# Tuning a minibinder against an archaeal DNA-binding protein

The target is A3K76_04445, a DNA-binding protein from Archaea, or possibly one domain of it.

Target sequence: MPDEDELEVLRQRKLQELQLQAQQETVAREQAKQVDAQKQMLMRQLLTPEARERLANLRMTRPDIVESVENQLIMLVQAGRITQQIDDYTLRQILRKVMPQKREIKIERR

Starting binder, 74 residues: SILEAILGALLALTVIFKEYKRDLQERYRELKAQGPSKDVLKEMKETKKKIKDVADIIAEYQQKAADTIAEMNS

This is the structural model for those sequences.
Amino acid sequence: MPDEDELEVLRQRKLQELQLQAQQETVAREQAKQVDAQKQMLMRQLLTPEARERLANLRMTRPDIVESVENQLIMLVQAGRITQQIDDYTLRQILRKVMPQKREIKIERR
Amino acid sequence: SILEAILGALLALTVIFKEYKRDLQERYRELKAQGPSKDVLKEMKETKKKIKDVADIIAEYQQKAADTIAEMNS
Repeated sequence: MPDEDELEVLRQRKLQELQLQAQQETVAREQAKQVDAQKQMLMRQLLTPEARERLANLRMTRPDIVESVENQLIMLVQAGRITQQIDDYTLRQILRKVMPQKREIKIERR
Repeated sequence: SILEAILGALLALTVIFKEYKRDLQERYRELKAQGPSKDVLKEMKETKKKIKDVADIIAEYQQKAADTIAEMNS
């Protein structure tokens, strides 16, 4: 059975643990904010204004596709596989290839 | 090159939808373990339809990637 001094040490260790967990959560949130800011800065450099607007519009309905395309474009730029800015025409060709076409093909059947 | 960007995006989207399919399959198993109720059976049916729809999307992306590779080699 812990005595009074031993119980106080356990309480202080619990408080320290909770403070560390809160600090770790704060650091994780700040790191995610910094990563998002770096991503947005890269996208402004990588895409023309018209291309950025197209992705912003698509994000309203398909944020999953937009995030995936953005992440892959960033990876390719960082790997040196893309060296030119992506204009709206090029982005449309990428999106046309990556959007599901099966529903449109079935609807467009003549 | 533009074809490299398209192929990379297609392969990444394939991986992402495969991961989503695995999440849906896990959800289906969780629902099945809860036992039958009106709401559970309804959600199971909806989840199974999503699994089928996602499988069709994965197959489409795999075909698009194969077509892109063929275009790169022509």

The site combines a helical surface, including target I65, S68, V69, L73, L76, I94 and V98, with a loop carrying R81 and a tail running from M99 to R110. The binder meets it with two helices.

Every structure and outcome here comes from computational prediction of the interface, not from measurement. Each trial makes one or more substitutions in the reference, the best binder so far.

## Helix 2 and the base of the target's tail

Problem: Is the Y61->L variant predicted to bind worse than the starting reference?

Solution: Yes, far worse. Binder Y61 hydrogen-bonds to the backbone of target V98. Leucine's side chain cannot make that bond, a plausible cost, though the variant has no reliable pose to inspect.

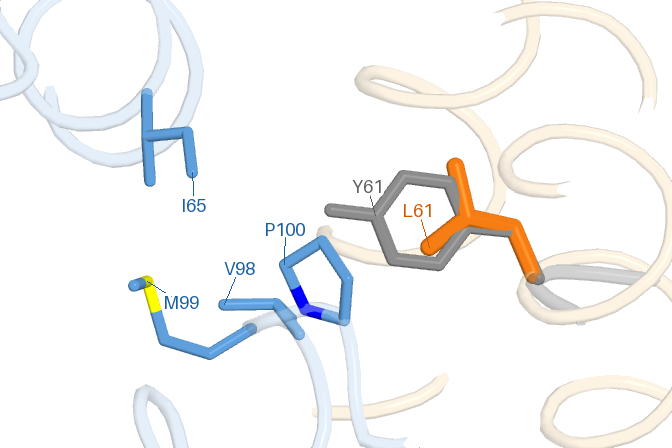
Y61->L overlaid on the reference pose, with the old side chain gray, the new one orange and target I65, V98, M99 and P100 blue. Only one of the repeated predictions is pictured each time, with dashes for its possible hydrogen bonds; only those that persist from model to model count as bonds in the text.

Problem: Would Y61->I make binding weaker or stronger?

Solution: Much weaker, the prediction says. Again the binder cannot be placed with confidence. Two aliphatic replacements faring alike suggest that hydrophobicity alone cannot stand in for tyrosine's ring and hydroxyl.

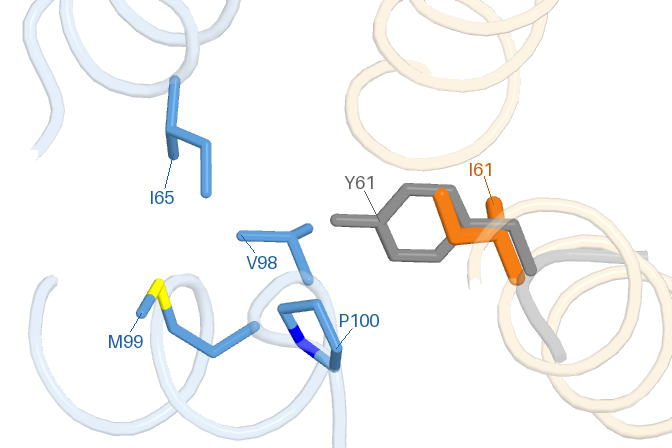
Y61->I on the reference pose, beside target I65, V98, M99 and P100.

Problem: Is E60->D worth making?

Solution: Probably not; binding is predicted to fall sharply. Binder E60 lies along target P100 to K102, hydrogen-bonding to the backbone of Q101 and K102. Aspartate keeps the charge but may be too short to reach, although its placement is uncertain.

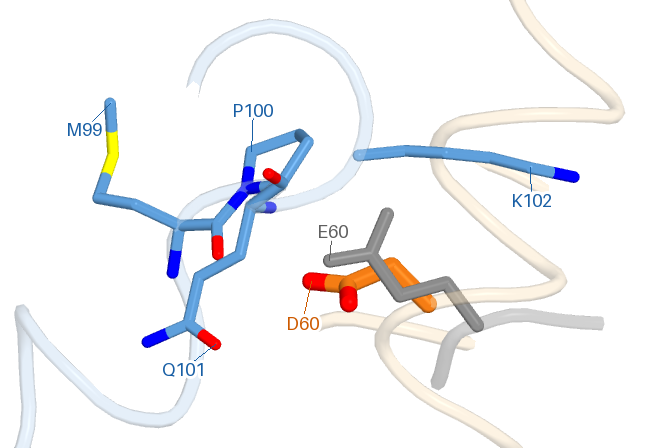
E60->D on the reference pose, with target M99 through K102.

## Helix 1 and the target's helical surface

Problem: Do A5->R and F17->L together raise predicted binding?

Solution: They don't; they lower it greatly. Binder A5 only grazes target L76, and binder F17 brushes target R62 and D64. The variant yields no trustworthy pose. Arginine may be unwelcome beside a leucine, but neither substitution is tested alone.

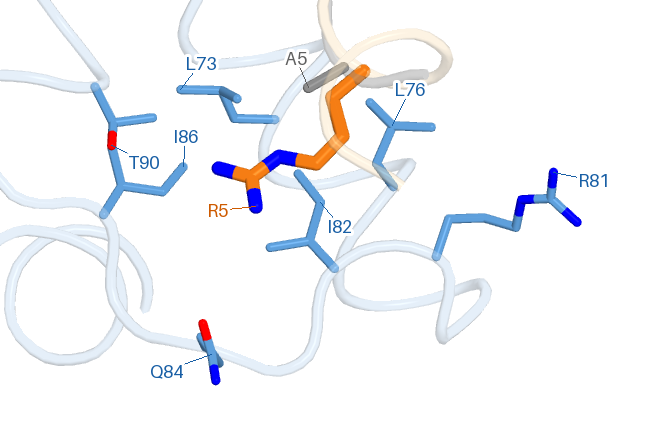
A5->R on the reference pose, near target L73, L76, R81 and I82.

Problem: Is the F17->Y variant worse at binding than the reference?

Solution: No, it is predicted to be about equivalent. Binder Y17 replaces glancing contacts with hydrogen bonds to target R62 and the I105 backbone, and rests against I107. Binder Y61 gains target P100, while binder E60 loses its packing with target K102. The new bonds bring no clear net benefit, so F17 stays.

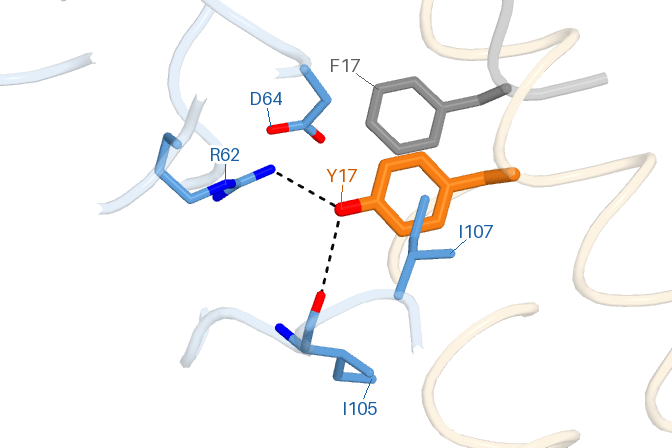
F17->Y with target R62, D64, I105 and I107.

Problem: Would E4->P weaken binding or strengthen it?

Solution: A large weakening is expected. Binder E4 forms a salt bridge with target R81. Proline removes the charge and may disturb the start of helix 1; without a dependable pose, either explanation remains possible.

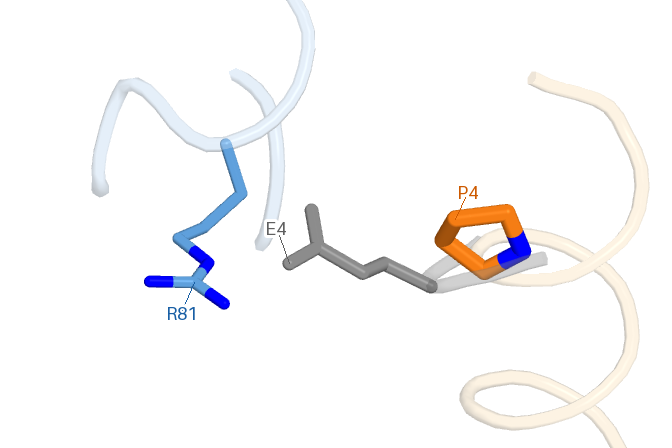
E4->P on the reference pose, beside target R81.

Problem: How about L10->K, is it worth it?

Solution: Probably not; predicted binding drops steeply. Binder L10 sits against target V98, a hydrophobic pairing. The variant's placement is unresolved, but burying a charge there would likely be costly.

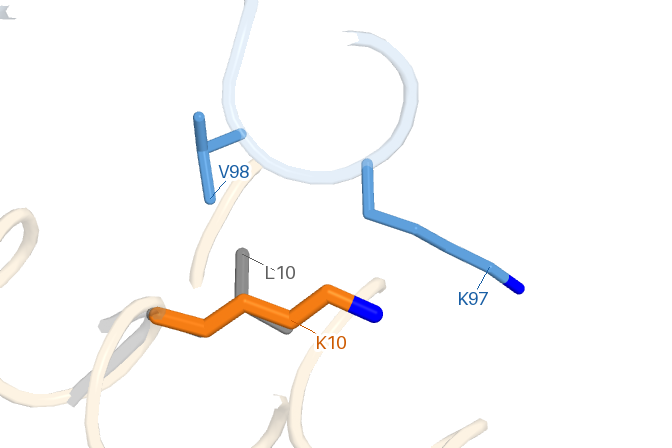
L10->K on the reference pose, with target K97 and V98.

Problem: Does combining I2->Q with K64->Q raise predicted binding?

Solution: It doesn't; it lowers it. Binder I2 nestles against target T90 and I94, while binder K64, on helix 2, hydrogen-bonds to the target K97 backbone. Glutamine makes the first position polar and the second neutral. Either could matter, and the new contacts are uncertain.

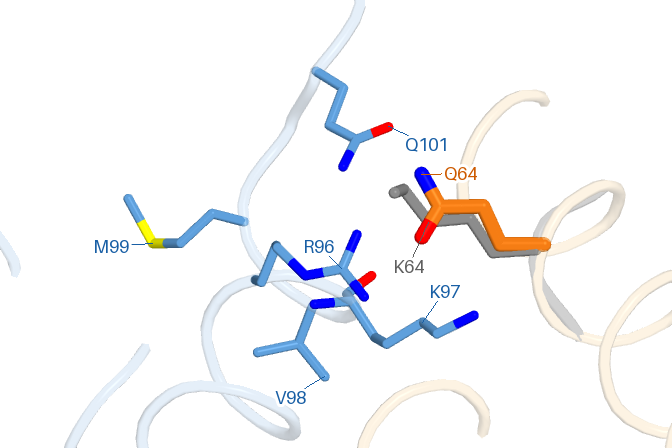
K64->Q on the reference pose, near target K97, V98 and M99.

Problem: Is the variant with A5->L and I57->V worse at binding?

Solution: No, it is predicted to be better, and it becomes the reference. Where alanine just reached target L76, binder L5 engages target Q72, L73, L76, I82 and I94. On helix 2, V57 meets target I105, whereas I57 skimmed target P100. Filling a largely hydrophobic pocket is an appealing explanation, but the two substitutions share the result.

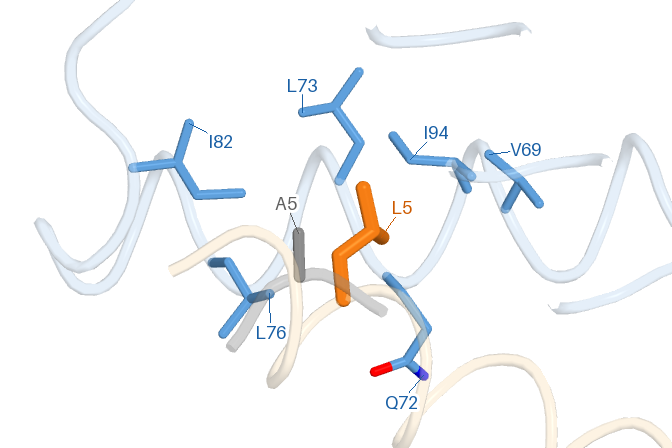
A5->L among target Q72, L73, L76, I82 and I94.

Problem: Would the A9->T variant bind more weakly than this reference, or more strongly?

Solution: More strongly, by prediction, so it is carried forward. Binder T9 keeps alanine's contacts with target S68 and V69 and adds V98. The fuller fit seems to outweigh binder L5 losing target I94 and binder L13 losing target D64.

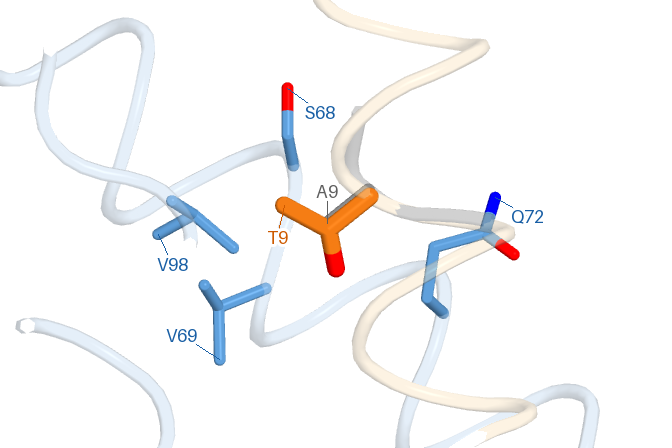
A9->T with target S68, V69, Q72 and V98.

## Where the target's helices and tail flank the binder

Problem: Are Y20->L and K64->Y worth making together?

Solution: Probably not; a large loss of binding is predicted. Binder Y20 leans on target I107 and hydrogen-bonds to the E108 backbone, which leucine's side chain cannot do. In this reference, binder K64 only skirts target R96, K97, M99 and Q101. No convincing pose emerges, and the two effects cannot be separated.

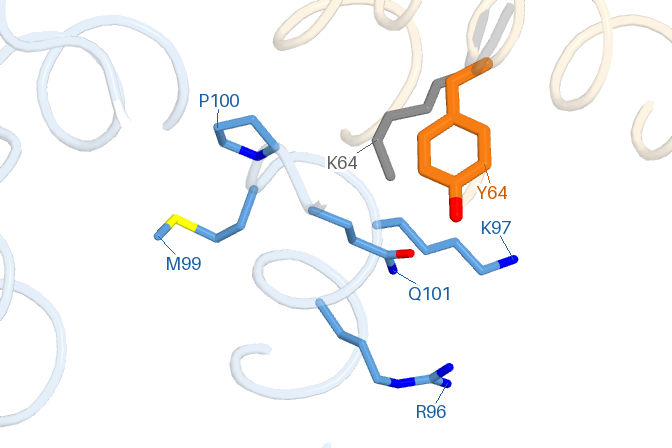
K64->Y on the reference pose, near target R96, K97, M99 and Q101.

Problem: Does A12->S raise binding?

Solution: It doesn't; predicted binding is flat, and alanine stays. Binder A12 lightly touches target S68 and Q72, and serine adds a hydrogen bond to S68. That bond may simply replace one with water.

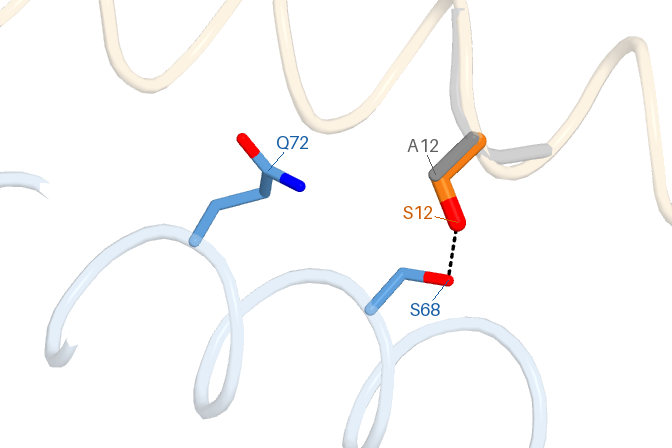
A12->S beside target S68 and Q72.

Problem: Is the L13->N variant expected to bind worse?

Solution: Yes, it is. Binder L13 fits against target I65 and S68, and asparagine trades this for a hydrogen bond to S68. Covering the hydrophobic I65 appears to be worth more.

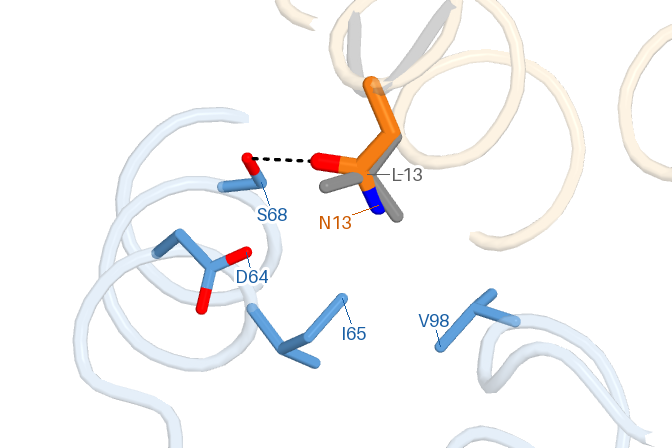
L13->N with target D64, I65, S68 and V98.

Problem: Would F17->T make binding weaker or stronger?

Solution: Stronger, according to the prediction, and it joins the reference. Binder F17 rests on target I105 and I107 at this stage, while threonine hardly reaches them. Elsewhere, binder Y20 gains a hydrogen bond to the target K106 backbone and contact with E108, and binder V57 meets target P100. Binder D53 loses packing with target R103, and binder Y61 its bond to target V98. Perhaps the smaller side chain lets the tail settle differently.

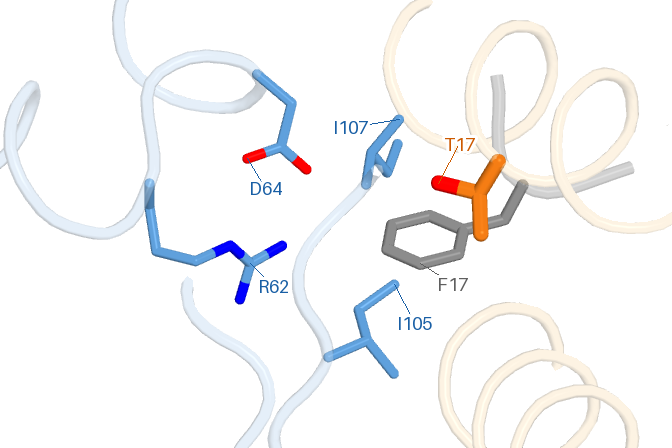
F17->T with target R62, D64, I105 and I107.

Problem: Is pairing L13->F with K64->R worthwhile?

Solution: Probably not; computed binding falls a long way. Binder F13 keeps leucine's partners, target D64, I65 and S68. Binder R64 retains the bond to the target M99 backbone, adds one to the K97 backbone, and swaps packing against V98 for Q101. Binder D53 regains its packing with target R103, but binder V57 loses target P100 and binder Y61 loses a hydrogen bond to target R62. These shifts do not clearly explain so large a drop.

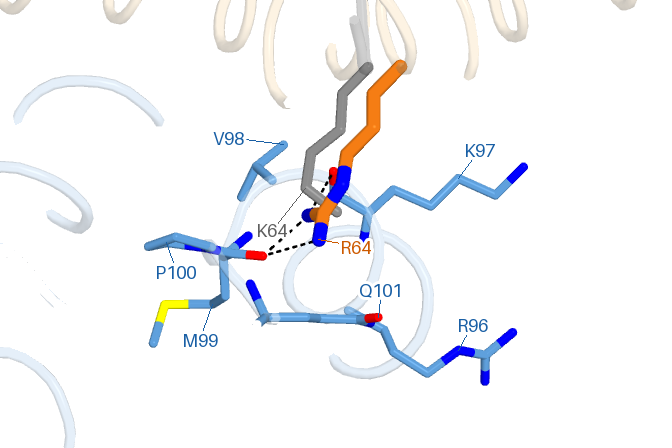
K64->R alongside target R96 through Q101.

## Around the rim and center of the interface

Problem: Does E26->L raise binding?

Solution: It doesn't; the prediction is essentially level, so E26 stays. Neither side chain at this helix 1 position keeps steady contact with the target, which probably explains the indifference.

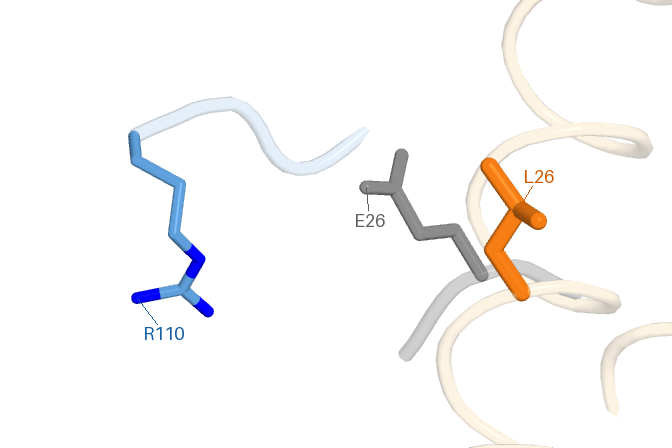
E26->L shown with target R110.

Problem: Is the variant with T9->I and Q25->E worse at binding?

Solution: No, it is modelled as roughly equivalent, and the reference stands. Binder I9 keeps target S68, V69 and V98 and adds Q72, while binder E4 slips off target L76. Binder position 25 has no lasting target contact either way. Threonine's hydroxyl thus looks dispensable.

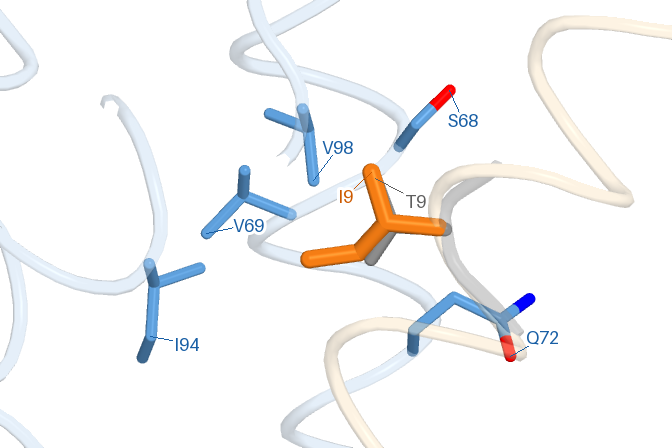
T9->I among target S68, V69, Q72, I94 and V98.

Problem: Would D56->E weaken binding or strengthen it?

Solution: Probably neither; the predictions are about equal, and D56 stays. From helix 2, either acid lies against target R103 and forms a salt bridge with it. The flexible arginine likely accommodates both lengths.

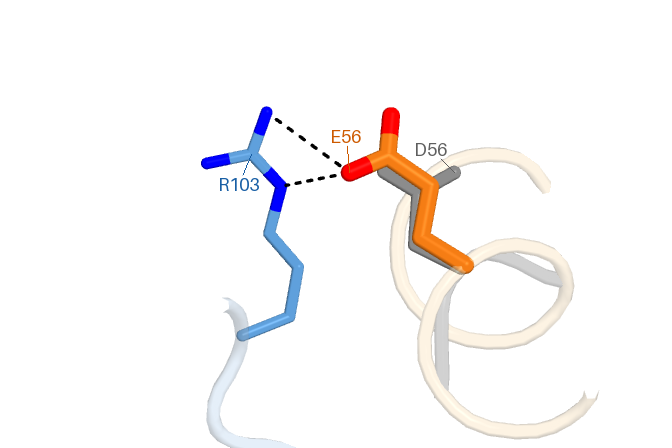
D56->E beside target R103.

## What this target wants from a binder

The best design carries A5->L, A9->T, F17->T and I57->V. It is predicted to bind far better than the start, with a confidently modelled interface.

Final sequence: SILELILGTLLALTVITKEYKRDLQERYRELKAQGPSKDVLKEMKETKKKIKDVADVIAEYQQKAADTIAEMNS

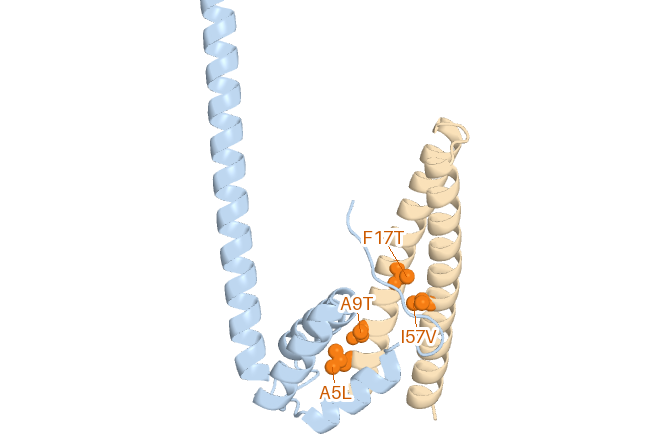
The final complex, with the target pale blue, the binder pale orange and side chains that differ from the start as orange spheres.

Against the target's helices, the predictions favor a mostly hydrophobic stripe of binder I2, L5, I6, L10 and L13, with a branched threonine or isoleucine at position 9. Binder E4 supplies an acid for target R81. The benefit of L5 is seen only together with V57.

Along the tail, they favor glutamate at binder position 60 to reach the target backbone, tyrosine at 61 against target P100 and R62, and threonine over an aromatic ring at 17. Binder Y20, V54 and V57 cover target I105 and I107, binder K64 bonds to the target M99 backbone, and either acid at 56 suits target R103.

The predictions argue against proline at binder position 4, lysine at 10, asparagine at 13, a shorter acid at 60, and leucine or isoleucine at 61. Every replacement of binder K64 fares worse, though always alongside another substitution. An extra hydrogen bond, as with binder S12 or Y17, is not enough by itself to improve predicted binding.